Interviewer: The target is a stress-response A/B barrel domain-containing protein from the Terrabacteria group, and the binder is a nanobody.

Target sequence: MLRHVVMFGWKPEVPAEKVREIEDAFRALPARIPQVAAFEWGTDVSVQGFSRGFTHCFVVSFASEADRDGYQAHPDHQAFIALSRPNVAQLLTFDYFTTT

Starting design: QVQLVESGGGLVQPGGSLRLSCVASGFTGSSLLLNWFRQAPGKEREFVAGVDVDRSKTYYADSVKGRFTVSRDDAKNTVYLQMNSLKPEDTGVYYCKRLLRRSGRFLWGQGTQVTVSS

In silico complex, binder last:
Amino acid sequence: MLRHVVMFGWKPEVPAEKVREIEDAFRALPARIPQVAAFEWGTDVSVQGFSRGFTHCFVVSFASEADRDGYQAHPDHQAFIALSRPNVAQLLTFDYFTTT
Amino acid sequence: QVQLVESGGGLVQPGGSLRLSCVASGFTGSSLLLNWFRQAPGKEREFVAGVDVDRSKTYYADSVKGRFTVSRDDAKNTVYLQMNSLKPEDTGVYYCKRLLRRSGRFLWGQGTQVTVSS
């Protein structure tokens, strides 16, 4: 299984309503794009103060690198980038293969 | 374990209607996302309609908007696709797809054939 981890921190001026719109749009990607094998997400509830301004984490899982590449090339993914990118102060992505 | 089984496909004339059902068996939890896809011969599987349960939102592909309605009956673990004003370009195998809340995994059904032809 390939895990694609995406974390966002938003620009200070972005209102909660816009954040919710982006959350809805991200949730639509695994719904509409058939290559996605698993999906989960959440917002930061850590208490130790090391989140570095990141508030959101999305984990999109794929059976293969080819499926991840197809997901990233999908027109709905392109539309999501256009919606989200202007609002993002910082972005982290991290891809790994599970051992189990 | 959990299986998704589509039914309700068949042969109809242009302008006709069909109602597809997708029943989840062996399932005791809930789903986060309930979706319909279709695949025409020689084409890739494409999104048709879906429900985001937690956000209470429905979504439709532009090609079916106004003609198709997605609905669900949680007591029967069933999602429906009402297809009205069918066109030859709606022909294909229709699949249901669910994101299971407990596991975070997507499941696919086996598909049901829809043919719109005179």

How does this design sit?

Designer: All the structures and outcomes here are computational predictions, not experimental measurements. Numbering runs sequentially along each chain, without an antibody scheme.

The binder's CDR2 faces a charged target helix, where the binder's Asp52 pairs with the target's Arg27, Arg55 with Glu23 and Asp24, and Lys57 with Asp24. Leu33 and Asn35 of CDR1 touch the target's Ala31, while framework residues Phe37, Phe47 and Trp108 cover its Arg32 and Pro34. CDR3 runs along a target strand, with backbone hydrogen bonds from Gly104 to Phe39 and from Phe106 to Ala37.

Interviewer: The first step is Tyr59Leu, in the binder's CDR2. Is it expected to keep, gain or lose binding?

Designer: It is likely to keep it. Tyrosine only grazes the target's Asp24 and Arg32, whereas leucine rests against Ala28. Neighboring contacts shift with no clear net benefit, so Tyr59 stays.

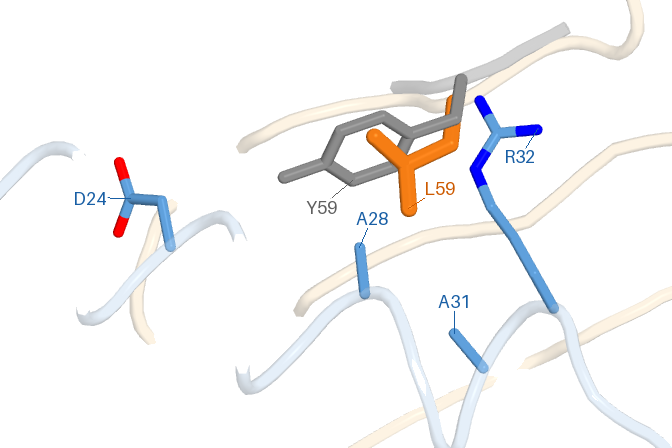
Tyr59Leu near the target's Asp24, Ala28, Ala31 and Arg32, with the old side chain gray, the new one orange and target residues blue. These views use one predicted model apiece and draw its polar contacts as dashes; the text follows the consensus of the predictions, so the two can differ.

Interviewer: What would you expect Lys57Ile, also in CDR2, to do to binding strength?

Designer: Probably strengthen it. The salt bridge to the target's Asp24 gives way to isoleucine lying against that residue. The binder's Leu33 also reaches the target's Pro30, and Tyr59 reaches Ala28. An exposed salt bridge is often worth little, so a compact side chain may seat better here. This becomes the best design so far.

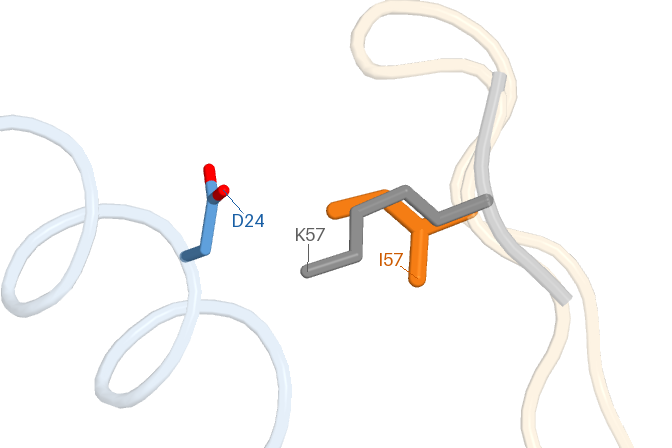
Lys57Ile beside the target's Asp24.

Interviewer: Explain what Leu99Phe in CDR3 does.

Designer: It is predicted to impair binding severely. Leucine leans on the target's Phe39, but phenylalanine meets Pro30 and Ala31 instead, and the binder adopts a different pose. The ring may be too bulky for the original fit. Leu99 stays.

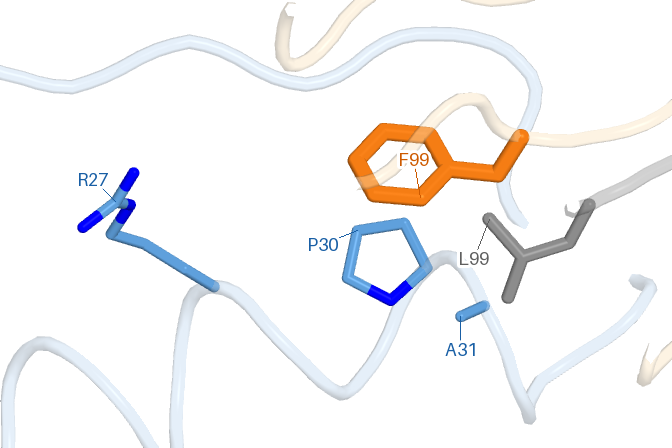
Leu99Phe with the target's Arg27, Pro30 and Ala31, the old binder laid onto the new pose.

Interviewer: If Leu33Phe and Asn35Phe were made together in CDR1, would binding suffer?

Designer: No, it is predicted to hold steady. Phe33 keeps the target's Ala31 and trades Pro30 for Arg27 and Phe39, while Phe35 adds Arg32. However, the binder's Leu99 loses the target's Phe39, and Phe47 loses Ala31. Gains and losses seem to cancel, and neither edit is kept.

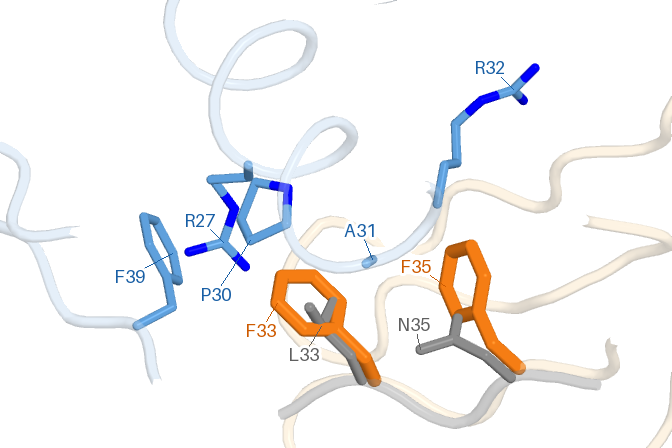
Leu33Phe and Asn35Phe against the target's Arg27, Pro30, Ala31, Arg32 and Phe39.

Interviewer: Would Gly104Ser in CDR3 make a stronger or a weaker candidate?

Designer: Neither; it seems equivalent in the model. Both residues hydrogen-bond to the target's Phe39 backbone to backbone, which needs no particular side chain. Glycine remains.

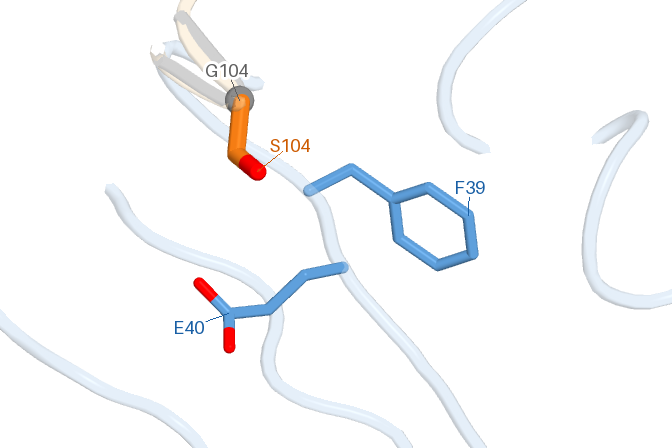
Gly104Ser beside the target's Phe39 and Glu40.

Interviewer: Is Ser56Asp in CDR2 expected to keep, gain or lose binding?

Designer: It is likely to lose a great deal. Serine has no consistent contact with the target, yet with aspartate the model cannot place the binder reliably. The contacts don't explain this, though the added charge might disturb the loop. Ser56 stays.

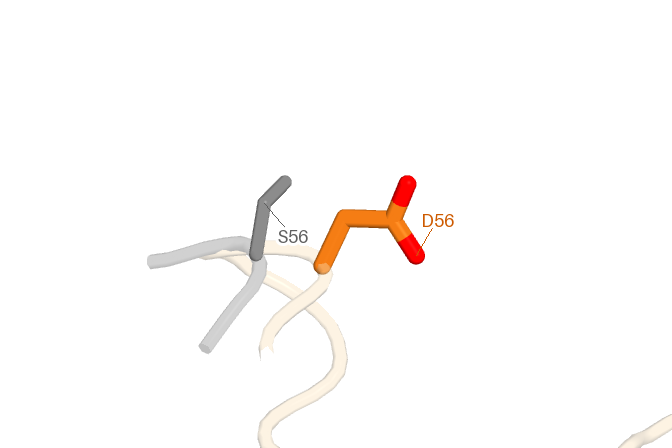
Ser56Asp, with no target residue close enough to be drawn.

Interviewer: What would you expect from Arg55His, next door?

Designer: Probably much weaker binding. Arginine bridges to the target's Glu23 and Asp24, despite lying near the positive Arg20 and Arg27. Histidine touches and hydrogen-bonds to Arg27 but loses the salt bridges, and the binder's Ile57 leaves Asp24. Being shorter and mostly neutral, histidine presumably cannot serve that acidic pair. It is dropped.

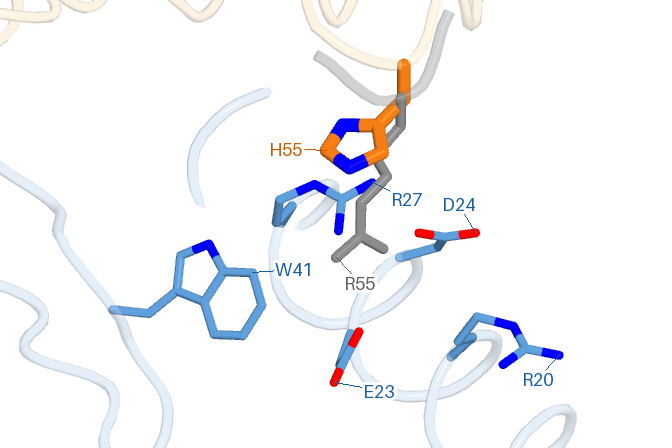
Arg55His among the target's Arg20, Glu23, Asp24, Arg27 and Trp41.

Interviewer: Explain what Arg55Gly does.

Designer: It sharply impairs predicted binding, and no dependable pose emerges. Glycine removes the side chain that pairs with the target's Glu23 and Asp24, and may loosen the loop too. Relief from the nearby positive charges apparently does not compensate, so Arg55 stays.

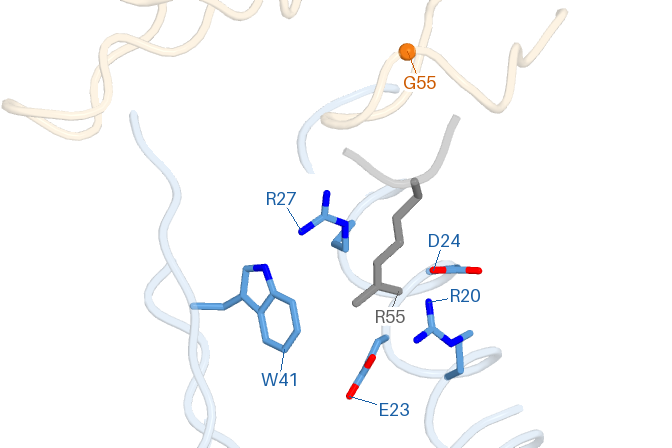
Arg55Gly laid onto the earlier design's pose, near the target's Arg20, Glu23, Asp24, Arg27 and Trp41.

Interviewer: If Leu99Lys were made in CDR3, would binding suffer?

Designer: Yes, badly, according to the prediction, which leaves the binder's position uncertain. A charged side chain replaces the leucine against the target's Phe39, and shielding a charge from water beside an aromatic ring is plausibly too costly. Leucine is retained.

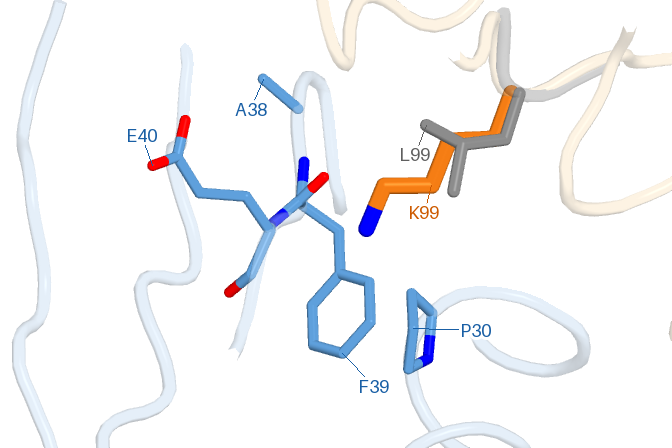
Leu99Lys laid onto the earlier design's pose, near the target's Pro30, Ala38, Phe39 and Glu40.

Interviewer: Would Leu32Ile in CDR1 with Arg105Leu in CDR3 make a stronger or a weaker candidate?

Designer: Stronger, the model suggests. Leu32 has no lasting target contact, and isoleucine just brushes Arg27. Position 105 skims the target's Met1, Ala37 and Ala38 with either side chain.

The gains appear elsewhere: the binder's Asn35 hydrogen-bonds to the backbone of Ala31, its Phe37 meets Ile33, and its Asp54 forms a salt bridge with Arg27. The effect may be indirect, and neither edit can be credited alone. Both join Ile57 in the best design so far.

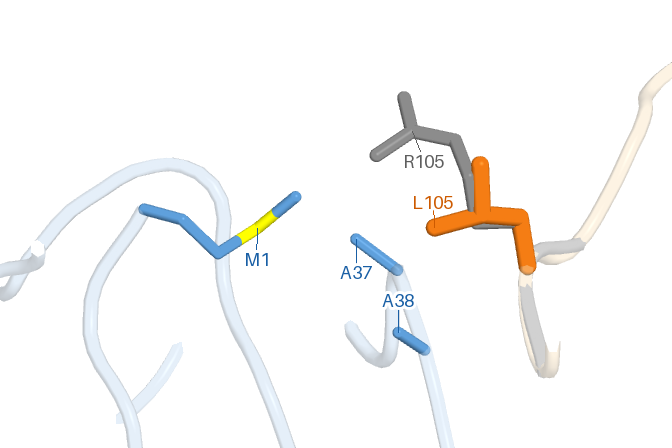
Arg105Leu near the target's Met1, Ala37 and Ala38.

Interviewer: Is Asp52Glu with Ile57Tyr, both in CDR2, expected to keep, gain or lose binding?

Designer: It is likely to lose heavily. Glutamate preserves the salt bridge to the target's Arg27, but tyrosine gives up isoleucine's contact with Asp24. The binder's Leu33 also loses the target's Pro30, and Asn35 and Phe47 no longer rest against Ala31. Either larger residue could be nudging the binder off the target helix, and both are discarded.

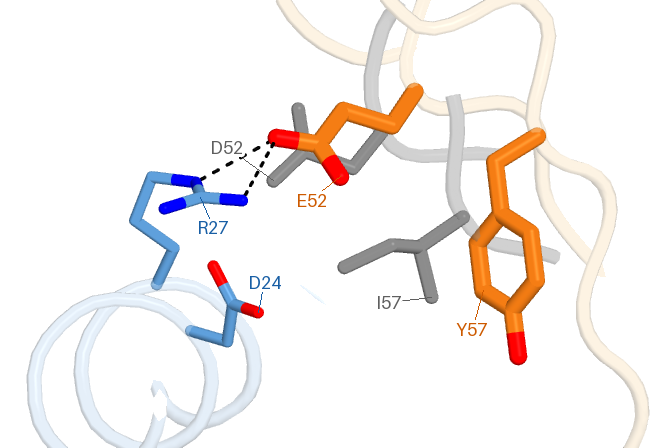
Asp52Glu and Ile57Tyr with the target's Asp24 and Arg27.

Interviewer: What would you expect Gly104Leu in CDR3 to do?

Designer: Probably nothing to binding strength. The backbone bond to the target's Phe39 persists, and leucine adds contact with Glu40. A greasy side chain against an acidic one seems to earn little, so glycine stays.

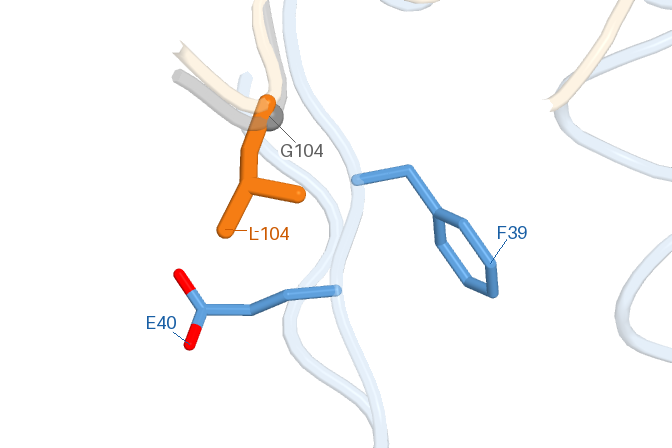
Gly104Leu beside the target's Phe39 and Glu40.

Interviewer: Explain what Arg55Phe does in CDR2.

Designer: It is computed to impair binding greatly. Arginine now lies against the target's Arg20, Asp24, Arg27 and Trp41, besides bridging to Glu23 and Asp24. Phenylalanine retains only Arg27. The binder's Asp54 loses its salt bridge, and Ile57 parts from Asp24. Together with histidine and glycine, this suggests the site needs positive charge and reach. Arginine remains.

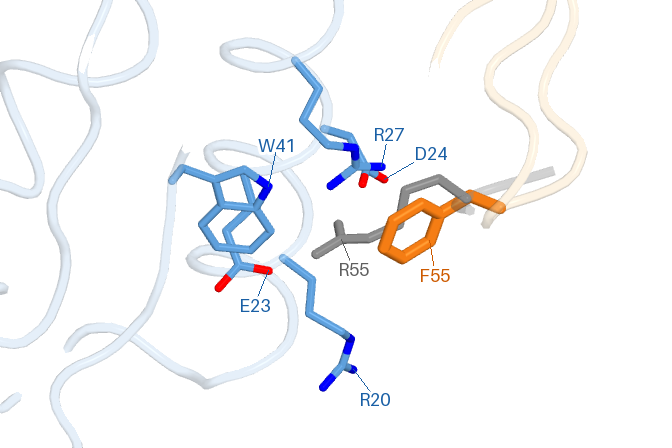
Arg55Phe among the target's Arg20, Glu23, Asp24, Arg27 and Trp41.

Interviewer: If Leu99Met were made in CDR3, would binding suffer?

Designer: Yes, it is expected to, though less than with phenylalanine or lysine. Methionine still touches the target's Phe39, but the binder's Asn35 loses its hydrogen bond to Ala31, and Asp54 its bridge to Arg27. Leucine's branched shape seems to matter as well as its hydrophobicity, and it stays.

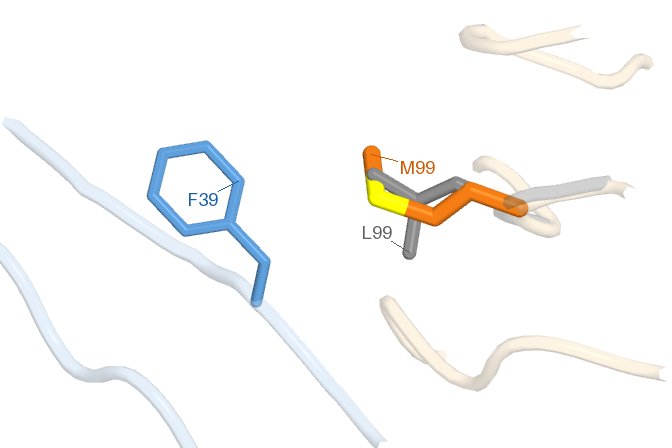
Leu99Met against the target's Phe39.

Interviewer: Would Gly104Ala with Leu105Ile, both in CDR3, make a stronger or a weaker candidate?

Designer: Neither; predicted binding is about the same. Alanine keeps the backbone bond to the target's Phe39. Isoleucine still grazes Ala37 and Ala38, losing only a faint touch on Met1. Neither edit is carried forward.

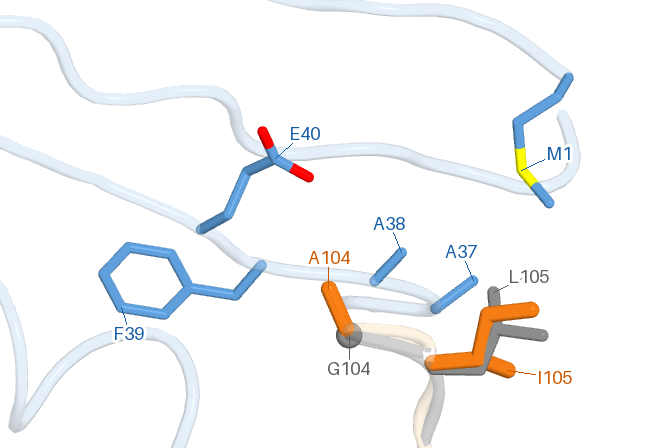
Gly104Ala and Leu105Ile near the target's Met1, Ala37, Ala38, Phe39 and Glu40.

Interviewer: Is Leu33Trp in CDR1 with Phe106Gly in CDR3 expected to keep, gain or lose binding?

Designer: It is likely to lose a lot. Tryptophan keeps the target's Ala31, trades Pro30 for Ala28 and hydrogen-bonds to the backbone of Arg27. Glycine retains the backbone bond to Ala37 but lacks the ring that covers Pro30, Val36, Ala37 and Ala38. Uncovering that nonpolar patch is a plausible cause, though tryptophan's bulk could contribute. Both are dropped.

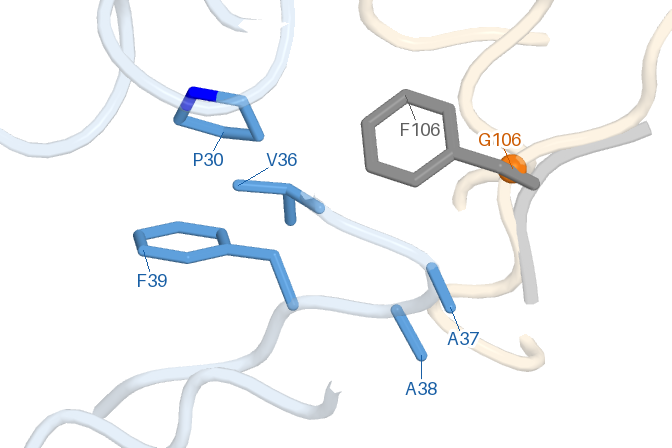
Phe106Gly with the target's Pro30, Val36, Ala37, Ala38 and Phe39.

Interviewer: Which design is best overall?

Designer: The one carrying Leu32Ile, Lys57Ile and Arg105Leu. It is predicted to bind far better than the starting design, and its interface is modelled with confidence.

Final design: QVQLVESGGGLVQPGGSLRLSCVASGFTGSSILLNWFRQAPGKEREFVAGVDVDRSITYYADSVKGRFTVSRDDAKNTVYLQMNSLKPEDTGVYYCKRLLRRSGLFLWGQGTQVTVSS

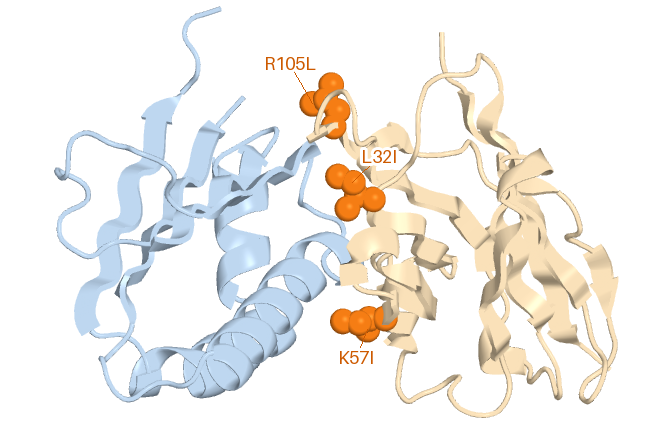
The whole final complex, with the target pale blue, the binder pale orange and the side chains that differ from the start as orange spheres.

Interviewer: What does this target want from a binder?

Designer: Along the helix, the predictions favor matched charges: the binder's Arg55 for the target's Glu23 and Asp24, and its Asp52 and Asp54 for Arg27. Beside them, they prefer isoleucine to lysine at position 57.

On the nonpolar surface, they favor Leu99 against the target's Phe39 and appear to favor Phe106 over Pro30 and Val36 through Ala38. The binder's Leu33, Asn35 and framework aromatics cover the stretch from Pro30 to Pro34. Positions 104 and 106 pair with the target strand through their backbones, and 104 tolerates several side chains. Ile32 and Leu105 are supported only as a pair.

The predictions argue against removing the charge at 55, adding aspartate at 56, enlarging 52 and 57 together, or putting a ring, a charge or even methionine at 99. Extra contacts alone do not ensure better predicted binding.